# Side-chain choices in a minibinder for a ModE family regulator

The target, from a bacterial ModE family transcriptional regulator: MRCEIRLLLYDPAGRPFMGVGTLWLLQRIDALASVRQAALDMEMSYPKALRMIQQLENQLGQPVVVRTRGGRAHGGAVLTPFGRGFVEGYIQLIHELQDTADARISGFIRPPG

The starting design, a minibinder of 72 residues: PNPELLRRLAEMKRRINPVQRAIFKALRRFWRAEEAGEEGGGITHQEAVDLANILYILDKIVNRIEDLEEAQ

A model of the two together, with the target as the first chain:
Amino acid sequence: MRCEIRLLLYDPAGRPFMGVGTLWLLQRIDALASVRQAALDMEMSYPKALRMIQQLENQLGQPVVVRTRGGRAHGGAVLTPFGRGFVEGYIQLIHELQDTADARISGFIRPPG
Amino acid sequence: PNPELLRRLAEMKRRINPVQRAIFKALRRFWRAEEAGEEGGGITHQEAVDLANILYILDKIVNRIEDLEEAQ
């Protein structure tokens, strides 16, 4: 048996604004220094990538992506320090939830003895 | 320029690049399945998170290698 933890963050309207797709997009942006190249790599339209970023920033109340001048691929961008911290915190939280689940589940599915 | 260093840096990239590509393909398959509302393309959500983070780390390493090459 395998336990899987999914962490989706929802806005007050019940719409998801953070999950694996957004995580991957943000990390691609920071690695490639370009929203356009990140979107291309993920076979995602540029307008969709911008909407995902905007939705996240609206919910967090902080910029997550900042434009850089002279990016290698026109339209340079990287994560803000806040954005990097958010990404790291999201990953860490998932790991902690997974570890907790693994530790607790063995306790109630294992027979007494 | 240090030719031995440049040779070693190029070899490191040659070994890293196929791993980046393999991870990228798995993540793309996962993302397509997620957009379609289907199971995650043969990997779990936890696996996708870990692979995305590993790919990010490898990309940063390759970027650093390229910075070192440019400094030569």
């Amino acid at each position: 048996m395998r336990c899987e933890i999914r962490l989706l963050l929802y806005d007050p309207a019940g719409r998801p604004f953070m999950g694996v797709g957004t995580l991957w997009l943000l990390q691609r942006i920071d690695a490639l220094a370009s929203v356009r190249q990140a979107a291309l790599d993920m076979e995602m339209s540029y307008p969709k990538a911008l909407r995902m970023i905007q939705q996240l920033e609206n919910q967090l109340g902080q910029p997550v992506v900042v434009r850089t001048r002279g990016g290698r691929a026109h339209g340079g961008a990287v994560l803000t320090p806040f954005g990097r911290g958010f990404v790291e915190g999201y990953i860490q939280l998932i790991h902690e939830l997974q570890d907790t689940a693994d530790a607790r589940i063995s306790g109630f599915i294992r027979p007494p003895g | 320029p240090n030719p031995e260093l440049l040779r070693r840096l190029a070899e490191m990239k040659r070994r890293i690049n196929p791993v980046q590509r393999a991870i990228f393909k798995a993540l793309r398959r996962f993302w397509r399945a997620e957009e379609a509302g289907e199971e995650g393309g043969g990997i779990t959500h936890q696996e996708a998170v870990d692979l995305a983070n590993i790919l990010y780390i490898l990309d940063k390493i390759v970027n650093r290698i390229e910075d070192l090459e440019e400094a030569q």

The site was largely helical. The binder's first helix lay over target Val20 and Trp24 and reached the charged Asp41, Glu43 and Lys48. Its second helix ran from a target loop bearing Glu4 and Arg6, across hydrophobic Leu23, Ile91 and Ile94, to Gln27, Asp30 and Ala31.

No binding was measured; every structure and outcome here was computed. Each variant was built on, and compared with, the best design so far, called the reference.

## The hydrophobic centre and its charged rim

The first variant changed binder Leu27 to Asp, Glu34 to Gln and Glu47 to Asn. The leucine had rested on target Trp24, and the glutamates had formed salt bridges with target Arg6 and Arg2, respectively. Introducing these replacements greatly decreased predicted affinity, and the binder could not be placed reliably. A carboxylate against a tryptophan and the neutralized glutamates were all plausible causes.

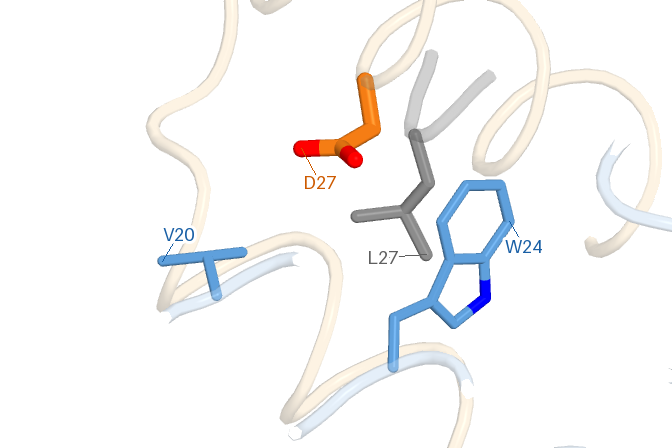
Leu27 to Asp, laid onto the earlier pose near target Val20 and Trp24, with the old side chain gray, the new one orange and target residues blue. Each close-up shows one of several predicted models, with close polar atoms joined by dashes; the discussion ignores those that don't recur across predictions.

Binder Val49 to Glu altered a second-helix residue nestled against target Leu23, Ile91 and Ile94. The prediction was a large loss of affinity. No dependable pose emerged, probably because this hydrophobic patch offered nothing to compensate a buried charge.

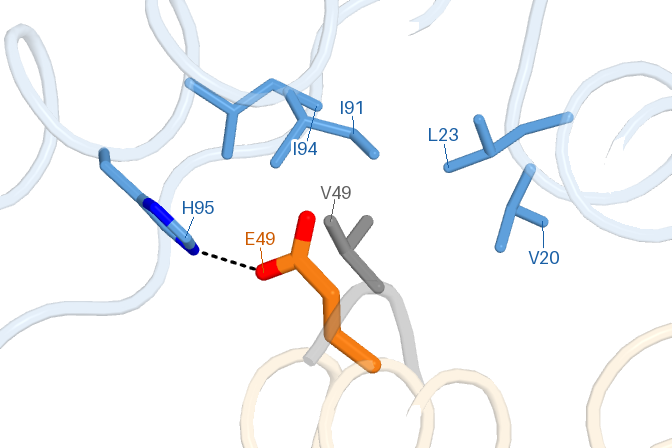
Val49 to Glu, with target Val20, Leu23, Ile91, Ile94 and His95.

Binder Lys60 to Asp reversed a charge that had paired with target Asp30 while lying near target Arg84. Our model suggested that this severely hindered recognition. The binder's position again became uncertain; repulsion from Asp30 likely outweighed any attraction to Arg84.

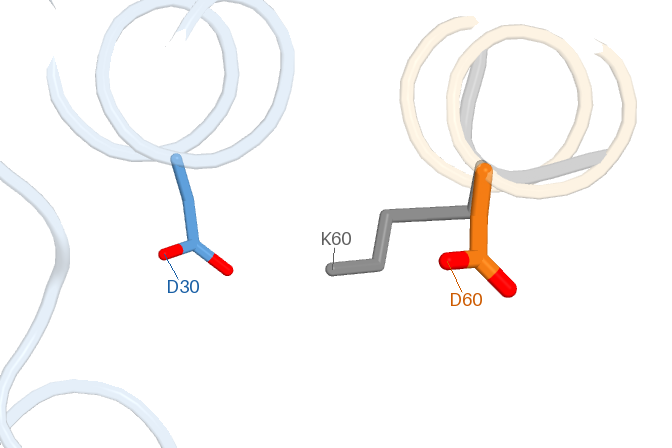
Lys60 to Asp, laid onto the earlier pose beside target Asp30.

Binder Thr44 to Ser trimmed a loop residue touching target Glu4. Compared with the reference, it was predicted to preserve affinity. Serine kept the contact, so the methyl group seemed dispensable. The starting design remained the reference.

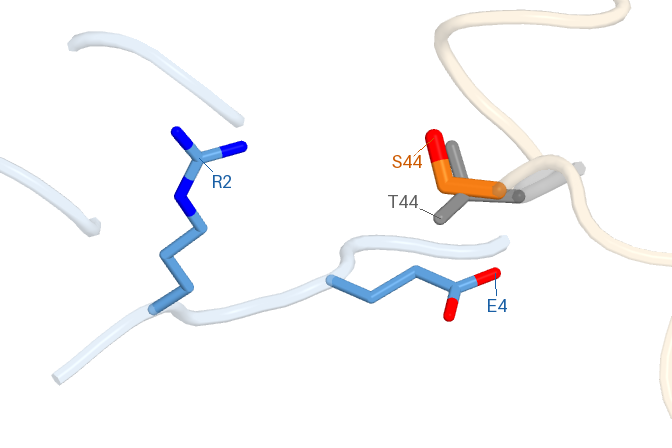
Thr44 to Ser, with target Arg2 and Glu4.

Binder Leu27 to Met and Phe30 to Met changed first-helix residues lying on target Trp24 and Val20, respectively. Introducing the pair decreased predicted affinity. Both methionines kept those partners, so the contacts did not explain the loss, though flexible chains may cost more to immobilize.

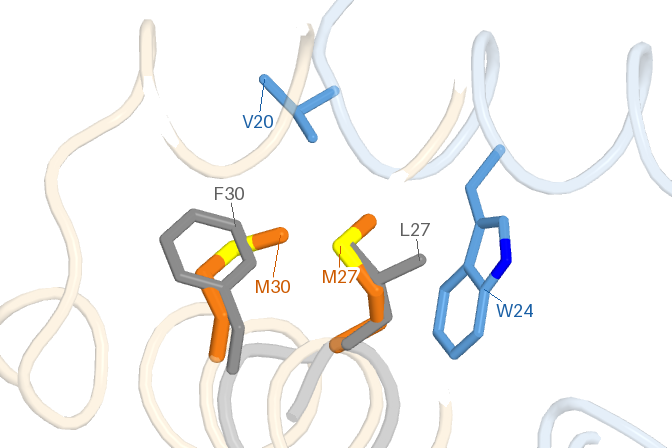
Leu27 to Met and Phe30 to Met, with target Val20 and Trp24.

## Along the second helix

Binder Asn53 to Tyr enlarged a residue that had hydrogen-bonded to target Gln27 and touched Ile91. A loss of affinity was predicted. Tyrosine still met Ile91 but made no hydrogen bond to Gln27, suggesting that the short amide suited this boundary between polar and nonpolar surface.

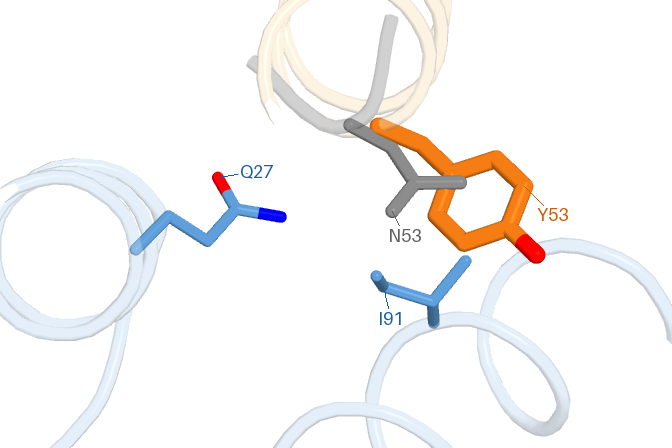
Asn53 to Tyr, with target Gln27 and Ile91.

Binder Gln46 to Leu replaced a side chain that had only grazed target His95 and Gln98. Our model suggested that it enhanced recognition. Leucine settled against both, probably covering them better with its nonpolar surface. Elsewhere, binder Ala52 reached target Trp24, while binder Glu34 lost its bridge to Arg6. This variant became the reference.

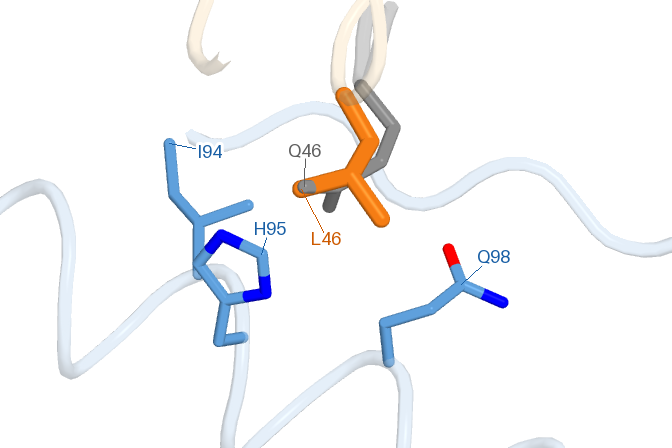
Gln46 to Leu, with target Ile94, His95 and Gln98.

## Around target Trp24 and Val20

Binder Phe24 to Lys was combined with Thr44 to Ser. The phenylalanine had lain against target Trp24 and Asp41, and the threonine against Glu4. Relative to the reference, the pair was predicted to enhance affinity. Lysine gave up Trp24 and sat near the like-charged target Arg28, but formed a salt bridge with Asp41; serine still touched Glu4. Since Ser44 alone had been neutral earlier, the new charge pair was the likelier cause. Both replacements were carried forward.

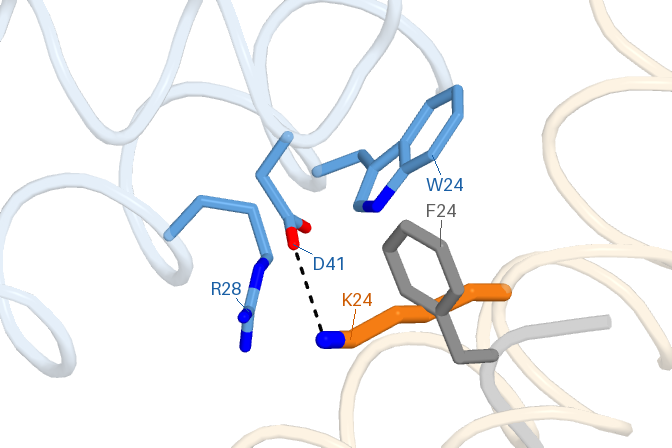
Phe24 to Lys, with target Trp24, Arg28 and Asp41.

Next came binder Phe30 to Tyr, His45 to Tyr and Ala48 to Phe. Phe30 had contacted target Val20, which Ala48 scarcely reached. His45 had touched target Glu4, Arg6 and Val20, with a backbone hydrogen bond to Glu4. Introducing the trio increased predicted affinity.

Tyr45 kept those interactions, extended to target Ile94 and hydrogen-bonded to the backbone of Leu7. Phe48 covered target Val20 and Trp24, while Tyr30 left Val20 and only brushed Arg6. Fuller coverage of the hydrophobic centre was a plausible reason, although no replacement could be credited alone. All three entered the reference.

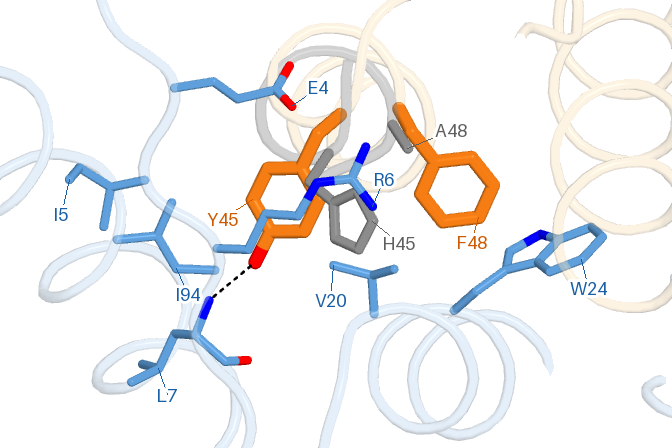
His45 to Tyr and Ala48 to Phe, with target Glu4, Arg6, Leu7, Val20, Trp24 and Ile94.

## The target's acidic side chains

Another variant combined binder Arg28 to Met, Val49 to Leu and Tyr56 to His. The arginine had touched target Trp24 and Glu43 and held Asp41 by a salt bridge and a hydrogen bond to its backbone. Val49 had met target Val20, Leu23, Ile91 and Ile94. Tyr56 had lain across target Gln27, Asp30 and Ala31, hydrogen-bonding to Asp30. Predicted affinity fell steeply.

Methionine added contact with target Met42 but lost the bonds to Asp41. Leucine retained only Ile94, whereas histidine kept the tyrosine's partners. Binder Asp50 also lost its hydrogen bond to target His95. Lost polar anchoring and a poorer hydrophobic fit may both have contributed.

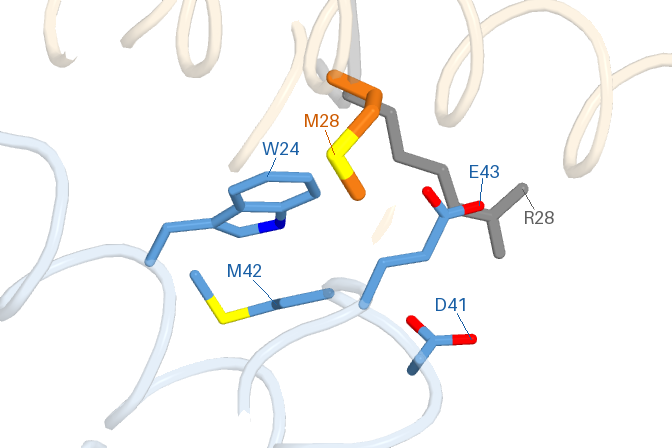
Arg28 to Met, with target Trp24, Asp41, Met42 and Glu43.

Binder Tyr56 to Arg then changed that same ring over target Gln27, Asp30 and Ala31, this time alone. Our model suggested that it hindered recognition. Arginine formed a salt bridge with Asp30 but no longer touched Ala31, so a ring that both packed and hydrogen-bonded apparently served better than a flexible cation.

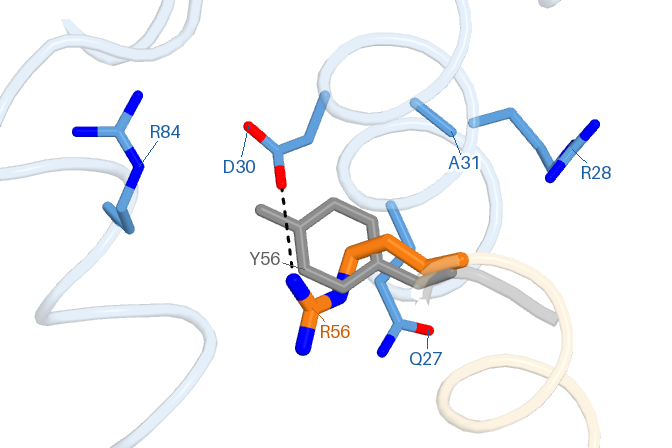
Tyr56 to Arg, with target Gln27, Asp30, Ala31 and Arg84.

Binder Ser44 to Thr, Tyr45 to Gln and Asp59 to Ser came together. Ser44 had by then only skimmed target Glu4, and Tyr45 had spanned the target loop, Val20 and Ile94. Asp59 had bridged to target Arg28 and touched Ala31. The set was predicted to preserve the reference's affinity.

Threonine packed against Glu4, glutamine lost Ile94 but kept the hydrogen bonds to Glu4 and Leu7, and Ser59 hydrogen-bonded to target Arg28. Binder Glu39 gained a bridge to target Arg6, while binder Arg28 and Lys60 lost theirs. Gains and losses may have balanced, and the reference stayed.

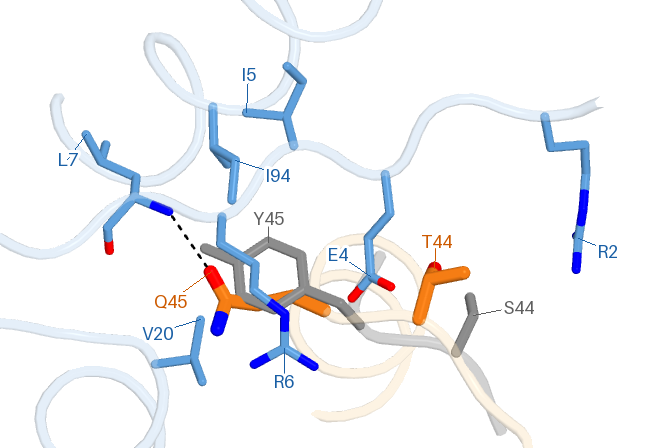
Tyr45 to Gln and Ser44 to Thr, with target Glu4, Arg6, Leu7, Val20 and Ile94.

## Beside target Leu23, and the outer edges

Binder Ala52 to Ile enlarged a residue in only faint contact with target Trp24 and Gln27. Introducing it left predicted affinity essentially unchanged. Isoleucine pressed on both and on Leu23, but binder Val49 lost Leu23, Tyr45 lost Ile94 and Lys60 lost its bridge. The added bulk seemed merely to redistribute contacts, and it was not kept.

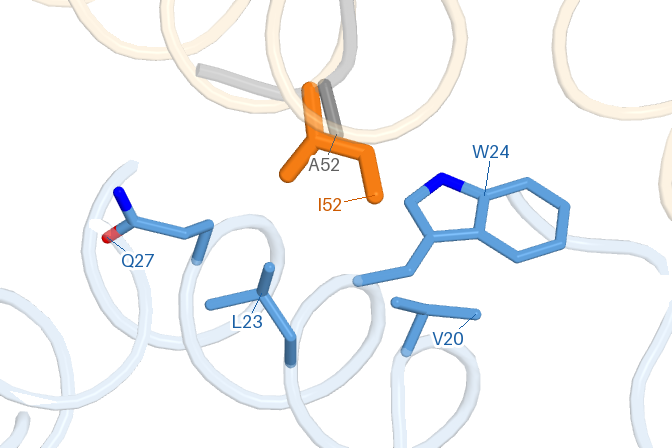
Ala52 to Ile, with target Val20, Leu23, Trp24 and Gln27.

Binder Glu35 to Pro, Leu46 to Val and Ala52 to Met were tried together. Glu35 had paired with target Lys48. Leu46 now only grazed target Ile94, His95 and Gln98, as Ala52 did Trp24 and Gln27. A large loss of affinity was predicted.

Proline made no lasting contact, and valine touched Gln98. Methionine reached target Leu23, Trp24, Gln27 and Ile91, while binder Val49 lost Leu23 and Asn53 lost Ile91. The missing salt bridge, proline's strain on the helix or crowding could each have mattered.

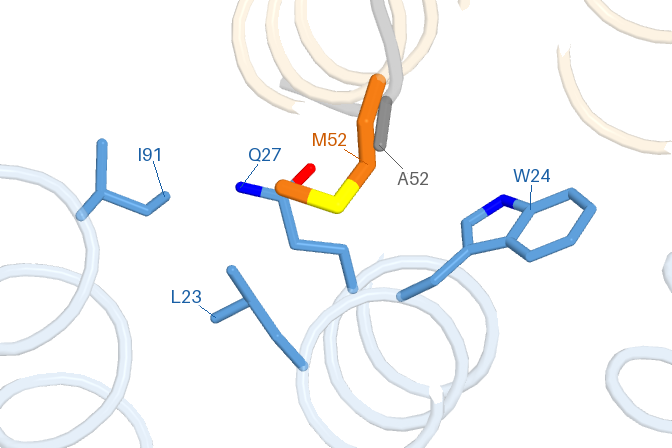
Ala52 to Met, with target Leu23, Trp24, Gln27 and Ile91.

Binder Glu35 to Trp and Asp59 to Tyr replaced the salt-bridge partners of target Lys48 and Arg28, respectively. Our model suggested that the pair severely hindered recognition. Tryptophan hardly reached Lys48, and tyrosine kept only the aspartate's contact with target Ala31. Binder Tyr56 also slipped off Ala31. Bulky neutral rings probably suited these basic edges poorly, though their effects were not separated.

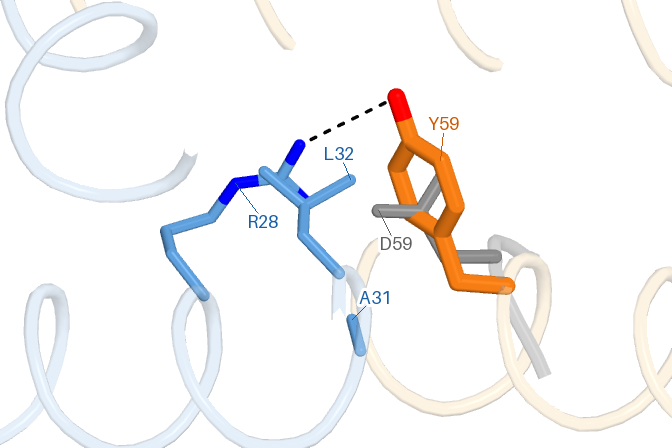
Asp59 to Tyr, with target Arg28, Ala31 and Leu32.

Binder Glu34 to Asp accompanied Ser44 to Arg and Leu46 to Tyr. Glu34 had regained its bridge to target Arg6; Ser44 lay loosely by target Glu4, and Leu46 by Ile94, His95 and Gln98. Compared with the reference, the set was predicted to reduce affinity.

Arg44 bridged to Glu4, and Tyr46 hydrogen-bonded to target Arg2 and touched Gln98. However, the shorter Asp34 scarcely reached Arg6, and binder Tyr45 lost target Ile94. The new peripheral contacts apparently did not repay those losses.

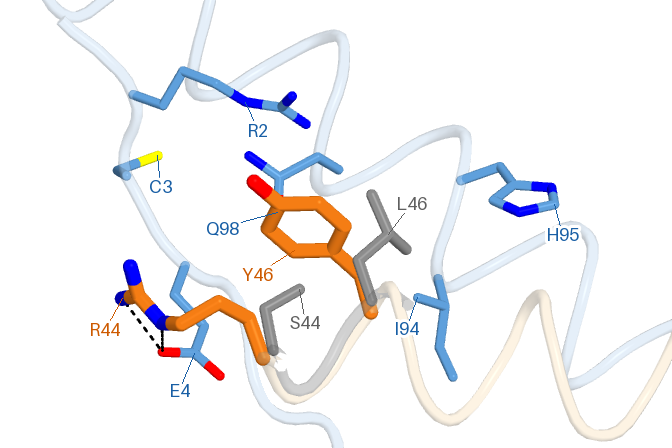
Leu46 to Tyr and Ser44 to Arg, with target Arg2, Glu4, Ile94, His95 and Gln98.

## The interface as a whole

The best design carried Phe24 to Lys, Phe30 to Tyr, Thr44 to Ser, His45 to Tyr, Gln46 to Leu and Ala48 to Phe. It was predicted to bind far better than the start, with a confidently modelled interface.

Its sequence: PNPELLRRLAEMKRRINPVQRAIKKALRRYWRAEEAGEEGGGISYLEFVDLANILYILDKIVNRIEDLEEAQ

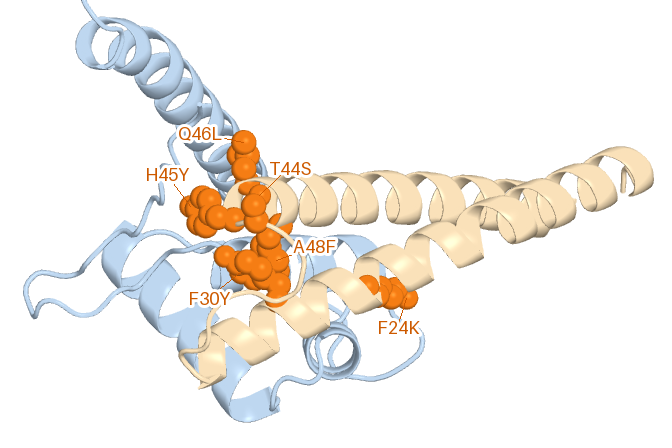
The final complex, with the target pale blue, the binder pale orange and the side chains that differ from the start as orange spheres.

The predictions favored a closely fitted hydrophobic centre: binder Val49 against target Leu23, Ile91 and Ile94, with Leu27, Trp31 and Phe48 around target Trp24. Leucine suited binder position 46. They also favored hydrogen-bonding side chains alongside: Tyr45, or perhaps glutamine, reaching the target loop, Asn53 at target Gln27, and Tyr56 at target Asp30.

At the rim, they favored complementary charges: binder Lys24 and Arg28 at target Asp41, Lys60 at Asp30, Glu34 at Arg6, Glu35 at Lys48, and Asp59, or perhaps a small polar residue, at target Arg28. The choices to avoid were an acid at binder position 49 or 60, tyrosine at 53 and arginine at 56. Extra bulk at 52 brought no predicted benefit, and aromatic rings at 35 and 59 were strongly disfavored together.